Student: The target is large ribosomal subunit protein uL24: MNKIRTGDEVIVLTGIDKGKIGRVLARVDDSYLVVDGVSQVLRHERPDPHREKEGGIHSKTMPIHQSNVAIFNAGTGKADKVKIRILESGQRVRAYKSTGEEIARSEQ

The starting nanobody is: QVQLVESGGGLVQAGGSLRLSCAASGFTGTIITSGWYRQAPGKEREFVAAITVSTGRTYYADSVKGRFTISRDNAKNTVYLQMNSLKPEDTAVYYCAVNTLGDTGGGDQYKYWGQGTQVTVSS

This is the structural model for those sequences.
Amino acid sequence: MNKIRTGDEVIVLTGIDKGKIGRVLARVDDSYLVVDGVSQVLRHERPDPHREKEGGIHSKTMPIHQSNVAIFNAGTGKADKVKIRILESGQRVRAYKSTGEEIARSEQ
Amino acid sequence: QVQLVESGGGLVQAGGSLRLSCAASGFTGTIITSGWYRQAPGKEREFVAAITVSTGRTYYADSVKGRFTISRDNAKNTVYLQMNSLKPEDTAVYYCAVNTLGDTGGGDQYKYWGQGTQVTVSS
């Protein structure tokens, strides 16, 4: 069971983007996530065969390894951990470890 | 020295509006999250709203959604709480709180807190 899912709010733990908070836009694979506003790199437009006046620096969002992010708990303003709760029905849900509150996956 | 200074509190009639401000100064660490909390007499301090610095995402307690708006002026390092359609149950001391990069603050609370500003809503 993937503890971090699309739609979750996460905080970056390491690297140049440490401390940034964003929503997971997509999961690339079992290890990598695309996070809104995180891991953006600047790219120069290459005019090698033809040089135009337009000097382009463009921002591209790169995937980030899930070990470098944590679930963000807005009520505490900091990183938290995901725990799995088994409801009396047998259903498994994700909860914030610090507060025990269920993590909403989408709206609400 | 690290300082959070709230302002804008006061007495207002039900249905009225107030705008709270919290100016942050003296921080050596990068502020990543700013928030507002409130505490009414005899009650526990409760979450009101939060905003992220880098992405500007906002979060609200259910009791204030649609009435309160949190915003931030990054150039002034100041966070605001616009409170509209105020009700007597909004009466409380309102606290500004922040976390900085690398701050693991104790328990379930923000690390840095202001002194609070009183908001009183009369019926």

Tutor: Every structure and outcome here is computed rather than measured, with each effect judged by a structure prediction model's score for the interface.

Student: Numbering sequentially along each chain, what does changing the binder's serine 54 to aspartate do?

Tutor: That candidate is far inferior by the score. In CDR2, Ser54 hydrogen-bonds to the backbone of target Ile21, and with aspartate there is no reliable predicted binding mode. A charged group may be poorly tolerated so close to that backbone.

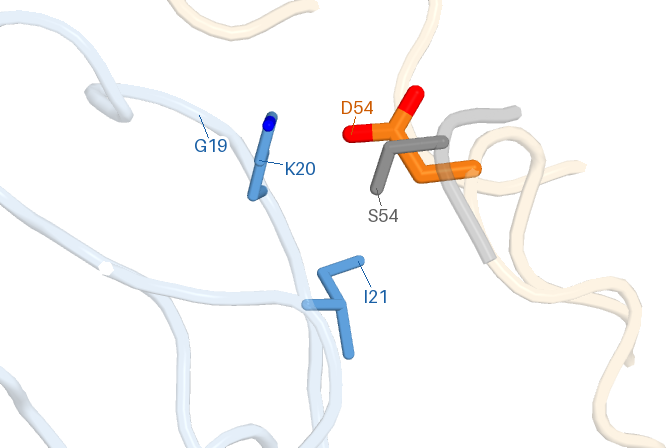
Serine 54 to aspartate beside target Gly19, Lys20 and Ile21, with the old side chain gray, the new one orange and target residues blue. The close-ups each come from a single predicted structure, whose polar contacts are dashed; only those that persist from model to model count as bonds in the text.

Student: What about serine 54 to leucine together with arginine 57 to glycine?

Tutor: By the score, the pair is far inferior to the parent sequence. Leucine cannot make the serine's hydrogen bond, and glycine removes a CDR2 side chain that forms a salt bridge with target Glu9 and lies against target Arg23. The binder's placement becomes uncertain, and either substitution could be responsible.

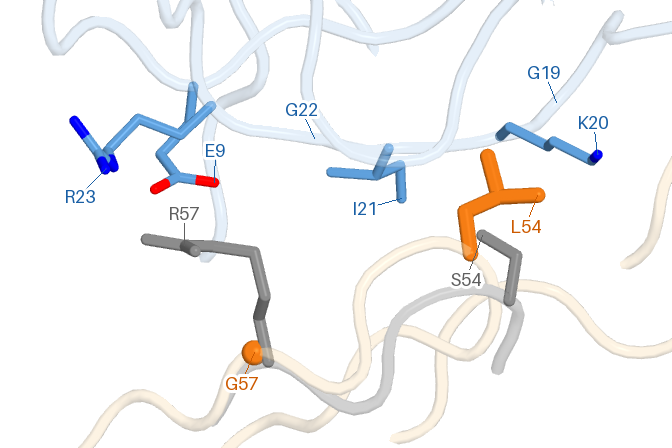
Serine 54 to leucine and arginine 57 to glycine, overlaid on the parent pose near target Glu9, Ile21 and Arg23.

Student: And glycine 107 to proline, in CDR3?

Tutor: It is far inferior by the score. Gly107 only grazes target Lys78, so contacts do not explain why the complex becomes uncertain. Proline may restrict a backbone shape that the loop needs.

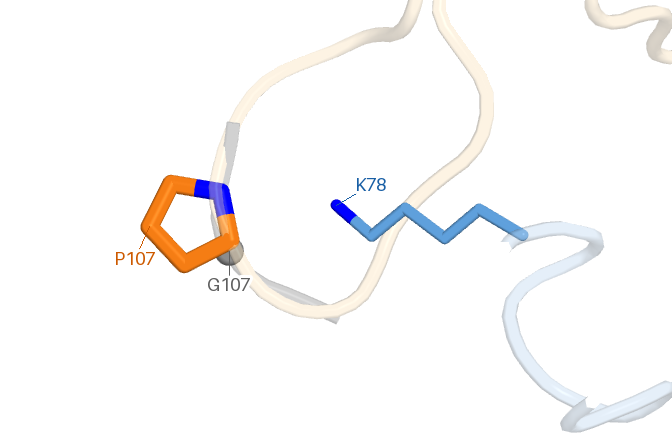
Glycine 107 to proline, overlaid on the parent pose near target Lys78.

Student: How does glycine 105 to proline with tyrosine 110 to valine fare?

Tutor: It is about level by the score, and the parent sequence stays. In CDR3, Gly105 brushes target Lys78, while Tyr110 hydrogen-bonds to the target's Ala74 backbone and rests on its Thr76 and Gly77. Neither replacement keeps a consistent contact. However, the binder shifts: its Ile32 meets target Ile11, and its Thr33 touches target Gly77 and hydrogen-bonds to that backbone. These gains may offset the losses.

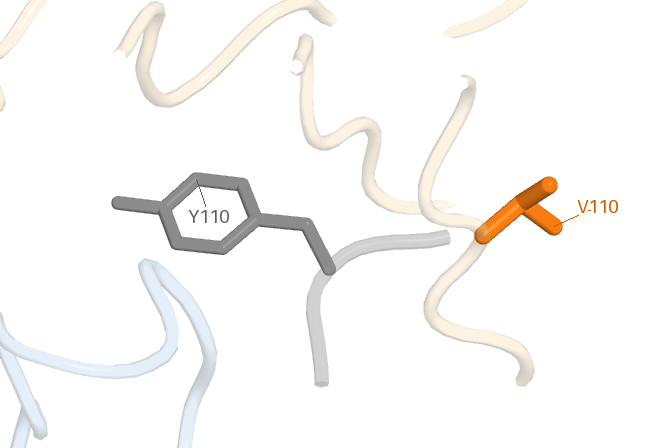
Tyrosine 110 to valine, with the old binder overlaid on the new pose and no target residue close enough to draw.

Student: What happens with leucine 101 to tyrosine plus glycine 107 to alanine?

Tutor: The score rates this candidate far inferior. In the parent's CDR3, Leu101 leans on target Lys18 and Gly107 hardly reaches target Lys78. The variant has no dependable placement, and this pair alone cannot separate the two effects.

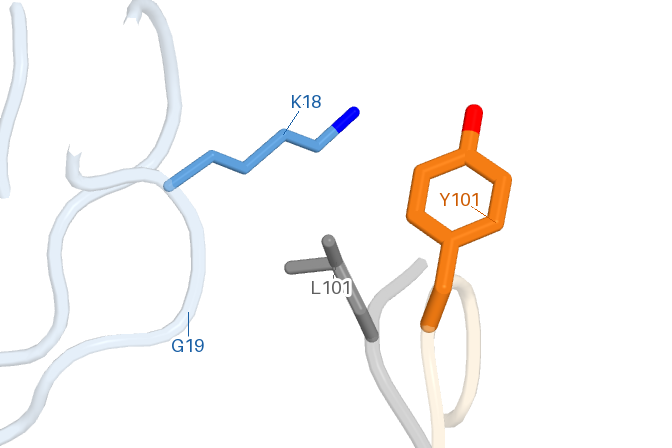
Leucine 101 to tyrosine, overlaid on the parent pose near target Lys18 and Gly19.

Student: What about threonine 104 to isoleucine?

Tutor: This is superior by the score and becomes the parent sequence. Thr104 in CDR3 only skims target Lys78, whereas Ile104 nestles against target Ile11, Leu13 and Lys18 and makes a backbone-to-backbone hydrogen bond with target Ala79. The backbone of binder Asp103 also gains a hydrogen bond to Lys78. Isoleucine probably suits the nonpolar patch formed by two aliphatic residues and the hydrocarbon stem of Lys18.

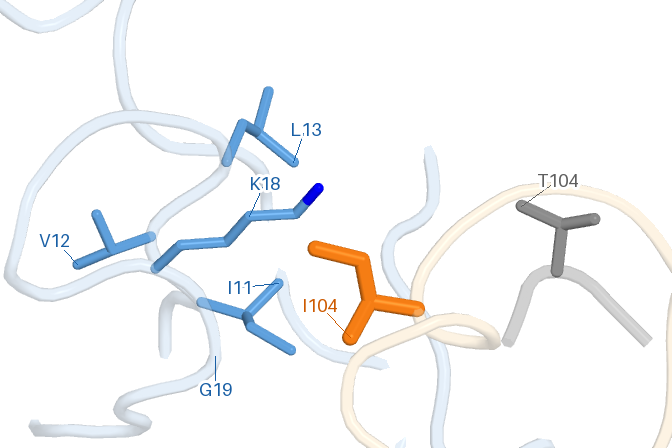
Threonine 104 to isoleucine near target Ile11, Leu13 and Lys18, with the old binder overlaid on the new pose.

Student: On that parent, what does leucine 101 to tyrosine do alone?

Tutor: It comes out far inferior by the score. Leucine's contact with target Lys18 gives way to an unreliable arrangement, suggesting that the larger aromatic side chain fits poorly there.

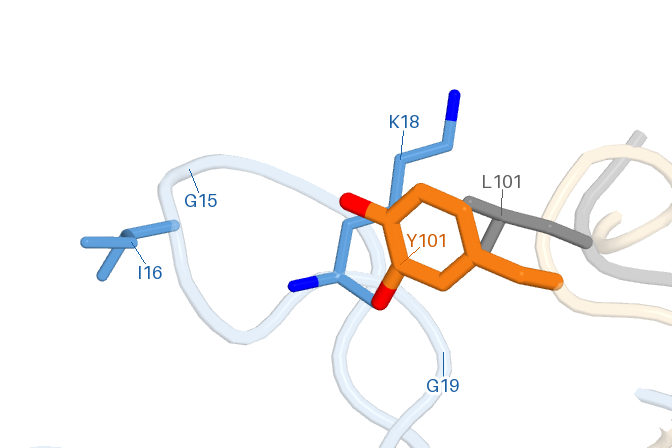
Leucine 101 to tyrosine beside target Gly15, Ile16, Lys18 and Gly19.

Student: And isoleucine 104 to serine?

Tutor: Serine is inferior by the score, with no well-defined complex. Small and polar, it probably cannot cover target Ile11, Leu13 and Lys18 as isoleucine does, which also fits threonine's poorer showing.

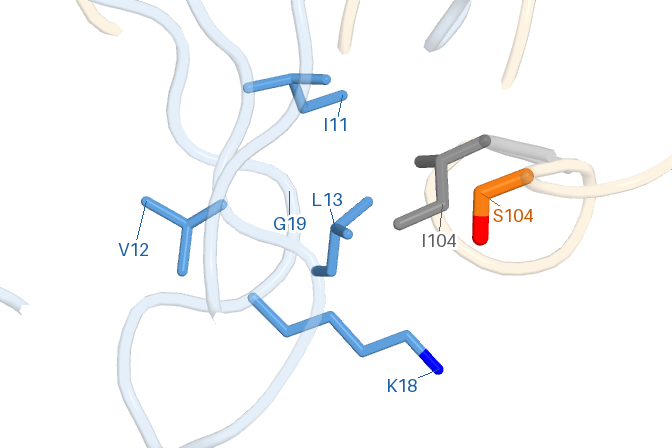
Isoleucine 104 to serine beside target Ile11, Leu13 and Lys18.

Student: How about arginine 57 to proline?

Tutor: By the score, it is far inferior. In this parent, Arg57 touches target Glu9, Gly22 and Arg23, pairing with the negative Glu9 despite the positive Arg23 nearby. With proline, the docking is uncertain. Losing the salt bridge may matter, as may constraining the CDR2 backbone.

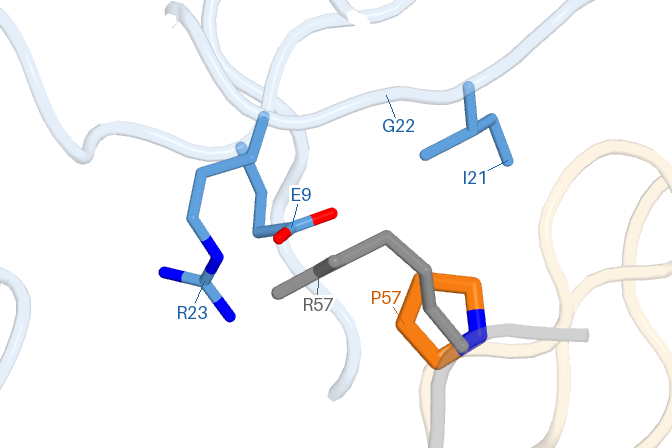
Arginine 57 to proline beside target Glu9, Gly22 and Arg23.

Student: What comes of tyrosine 110 to leucine?

Tutor: A far inferior candidate by the score, and one the model cannot place reliably. Tyr110 lies along target Gly75, Thr76 and Gly77 and hydrogen-bonds to the backbone of target Ala74. Leucine lacks both ring and hydroxyl, which may matter in this pose; the earlier valine came with another substitution and a shifted pose.

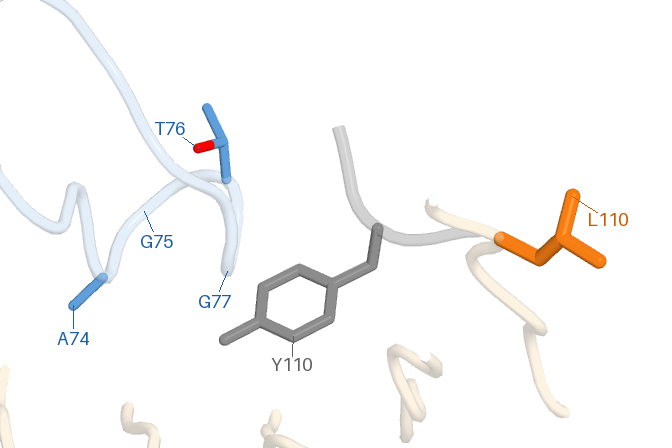
Tyrosine 110 to leucine, overlaid on the parent pose near target Ala74 through Gly77.

Student: And leucine 101 to phenylalanine with aspartate 103 to tyrosine?

Tutor: Together they are far inferior by the score. The parent has Leu101 against target Lys18 and the Asp103 backbone bonded to target Lys78, but the variant's contacts are too uncertain to read. A poor aromatic fit at 101 would match the tyrosine result, although position 103 could contribute.

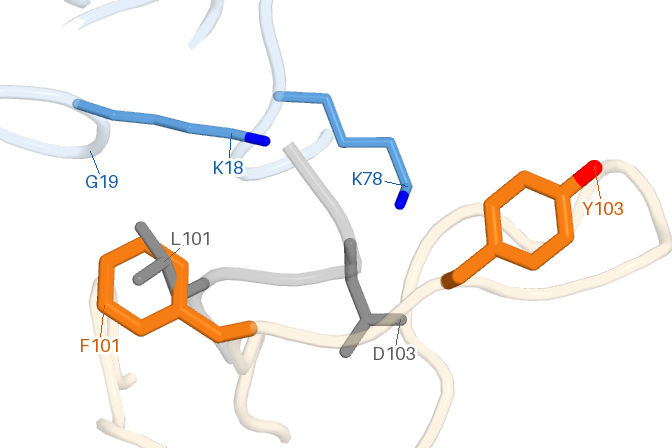
Leucine 101 to phenylalanine and aspartate 103 to tyrosine, overlaid on the parent pose near target Lys18, Gly19 and Lys78.

Student: What about leucine 101 to valine with glycine 107 to leucine?

Tutor: That combination is inferior by the score. Val101 still meets target Lys18, and Leu107, like glycine, scarcely reaches target Lys78. The losses lie elsewhere: binder Thr33, Ser54 and Ile104 lose contact with target Phe72, Lys20 and Leu13, respectively. One or both substitutions may subtly alter how the loops sit.

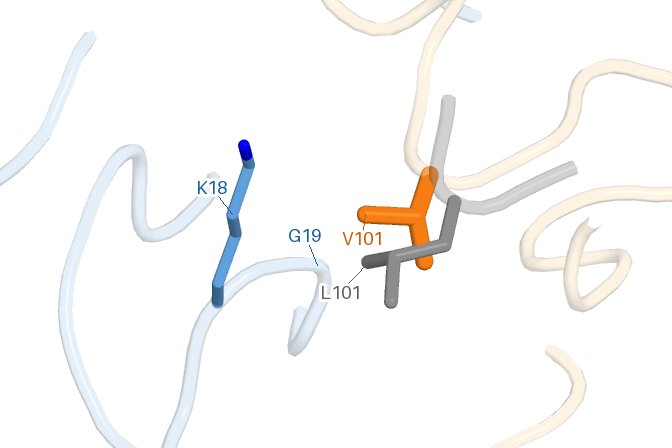
Leucine 101 to valine beside target Lys18 and Gly19.

Student: How do threonine 55 to leucine and tyrosine 59 to phenylalanine fare together?

Tutor: The score rates them superior, so both CDR2 substitutions join the parent sequence. Position 55 trades a hydrogen bond to the target's Ile21 backbone for packing against its Gly37. Phe59 gives up tyrosine's hydrogen bond to target Glu9 but keeps the ring against target Glu9, Phe72 and Ala74. Binder Ser54 also loses contact with target Lys20. Nonpolar packing may outweigh those losses, but neither substitution can be credited alone.

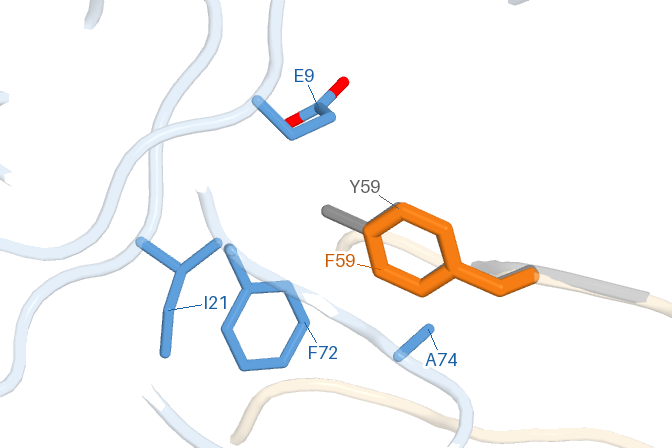
Tyrosine 59 to phenylalanine beside target Glu9, Ile21, Phe72 and Ala74.

Student: What does tyrosine 110 to phenylalanine do?

Tutor: It is far inferior by the score, leaving no trustworthy pose. Only the hydroxyl is removed, so its hydrogen bond to the target's Ala74 backbone appears important in this binding arrangement. The same chemical change can fare very differently at two sites.

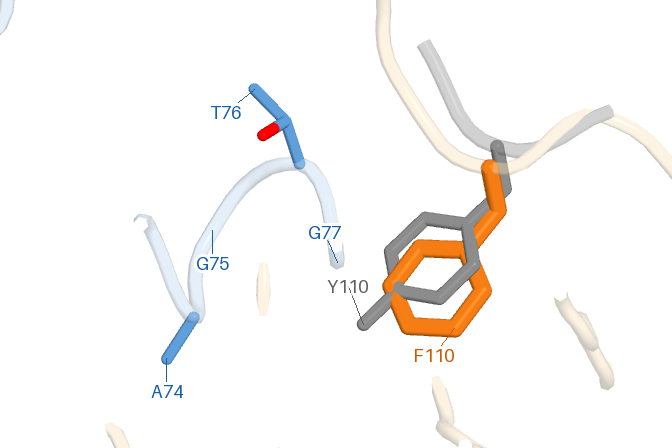
Tyrosine 110 to phenylalanine beside target Ala74 through Gly77.

Student: And threonine 33 to valine, in CDR1?

Tutor: Valine is superior by the score and is carried into the parent sequence. Thr33 touches target Phe72; Val33 keeps that contact and adds target Gly77. Swapping a hydroxyl for a methyl preserves the branched shape and probably suits the neighbouring aromatic ring better.

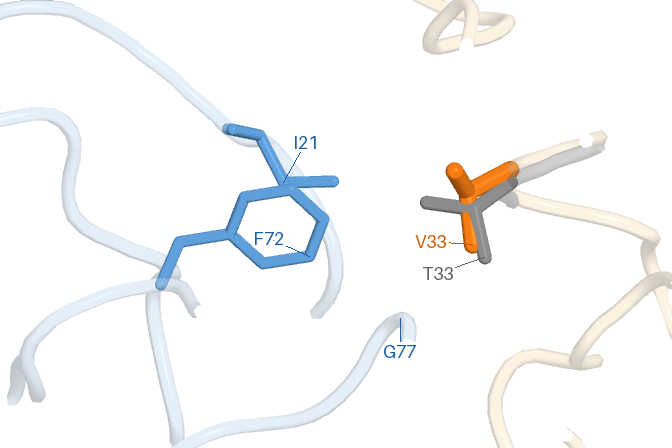
Threonine 33 to valine beside target Ile21, Phe72 and Gly77.

Student: What about phenylalanine 59 to leucine?

Tutor: By the score, this candidate is far inferior. Leu59 retains contact with target Glu9 and Ala74 but loses target Phe72, while binder Arg57 gains contact with target Arg23. Tyrosine and phenylalanine both reach Phe72, so an aromatic ring seems to matter here.

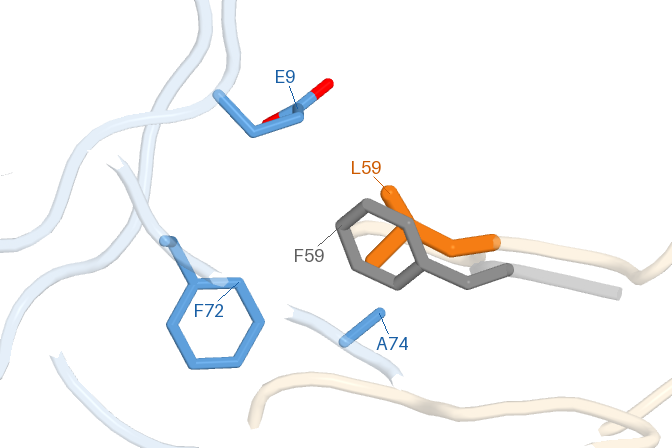
Phenylalanine 59 to leucine beside target Glu9, Phe72 and Ala74.

Student: Which design is best overall?

Tutor: The one combining threonine 33 to valine, threonine 55 to leucine, tyrosine 59 to phenylalanine and threonine 104 to isoleucine. It is far superior to the start by the score, and its interface is predicted with moderate confidence.

Its sequence is: QVQLVESGGGLVQAGGSLRLSCAASGFTGTIIVSGWYRQAPGKEREFVAAITVSLGRTFYADSVKGRFTISRDNAKNTVYLQMNSLKPEDTAVYYCAVNTLGDIGGGDQYKYWGQGTQVTVSS

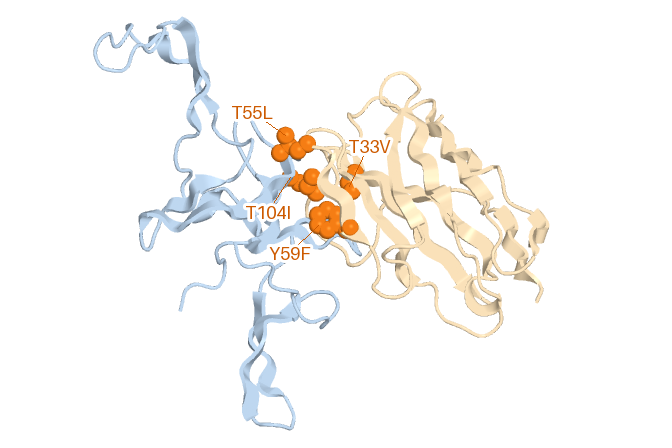
The whole final complex, with the target pale blue, the binder pale orange and side chains that differ from the start as orange spheres.

Student: What does this target want from a binder?

Tutor: The predictions favor nonpolar side chains that fit its hydrophobic patches: isoleucine at binder position 104 against target Ile11, Leu13 and Lys18, and valine at 33 and an aromatic ring at 59 against target Phe72. Leucine at 55, against target Gly37, is supported only as part of a pair.

They also favor keeping particular polar contacts: binder Arg57 with target Glu9, and the binder's Tyr110 hydroxyl with the target's Ala74 backbone. Binder Tyr37, Phe47 and Asn99 engage the same target stretch, Ala74 through Lys78, though no candidate tests them.

Finally, they favor retaining the binder's Ser54, Leu101 and Gly107, and avoiding aspartate at 54, aromatics at 101, proline at 57 or 107, leucine at 59 and small polar residues at 104.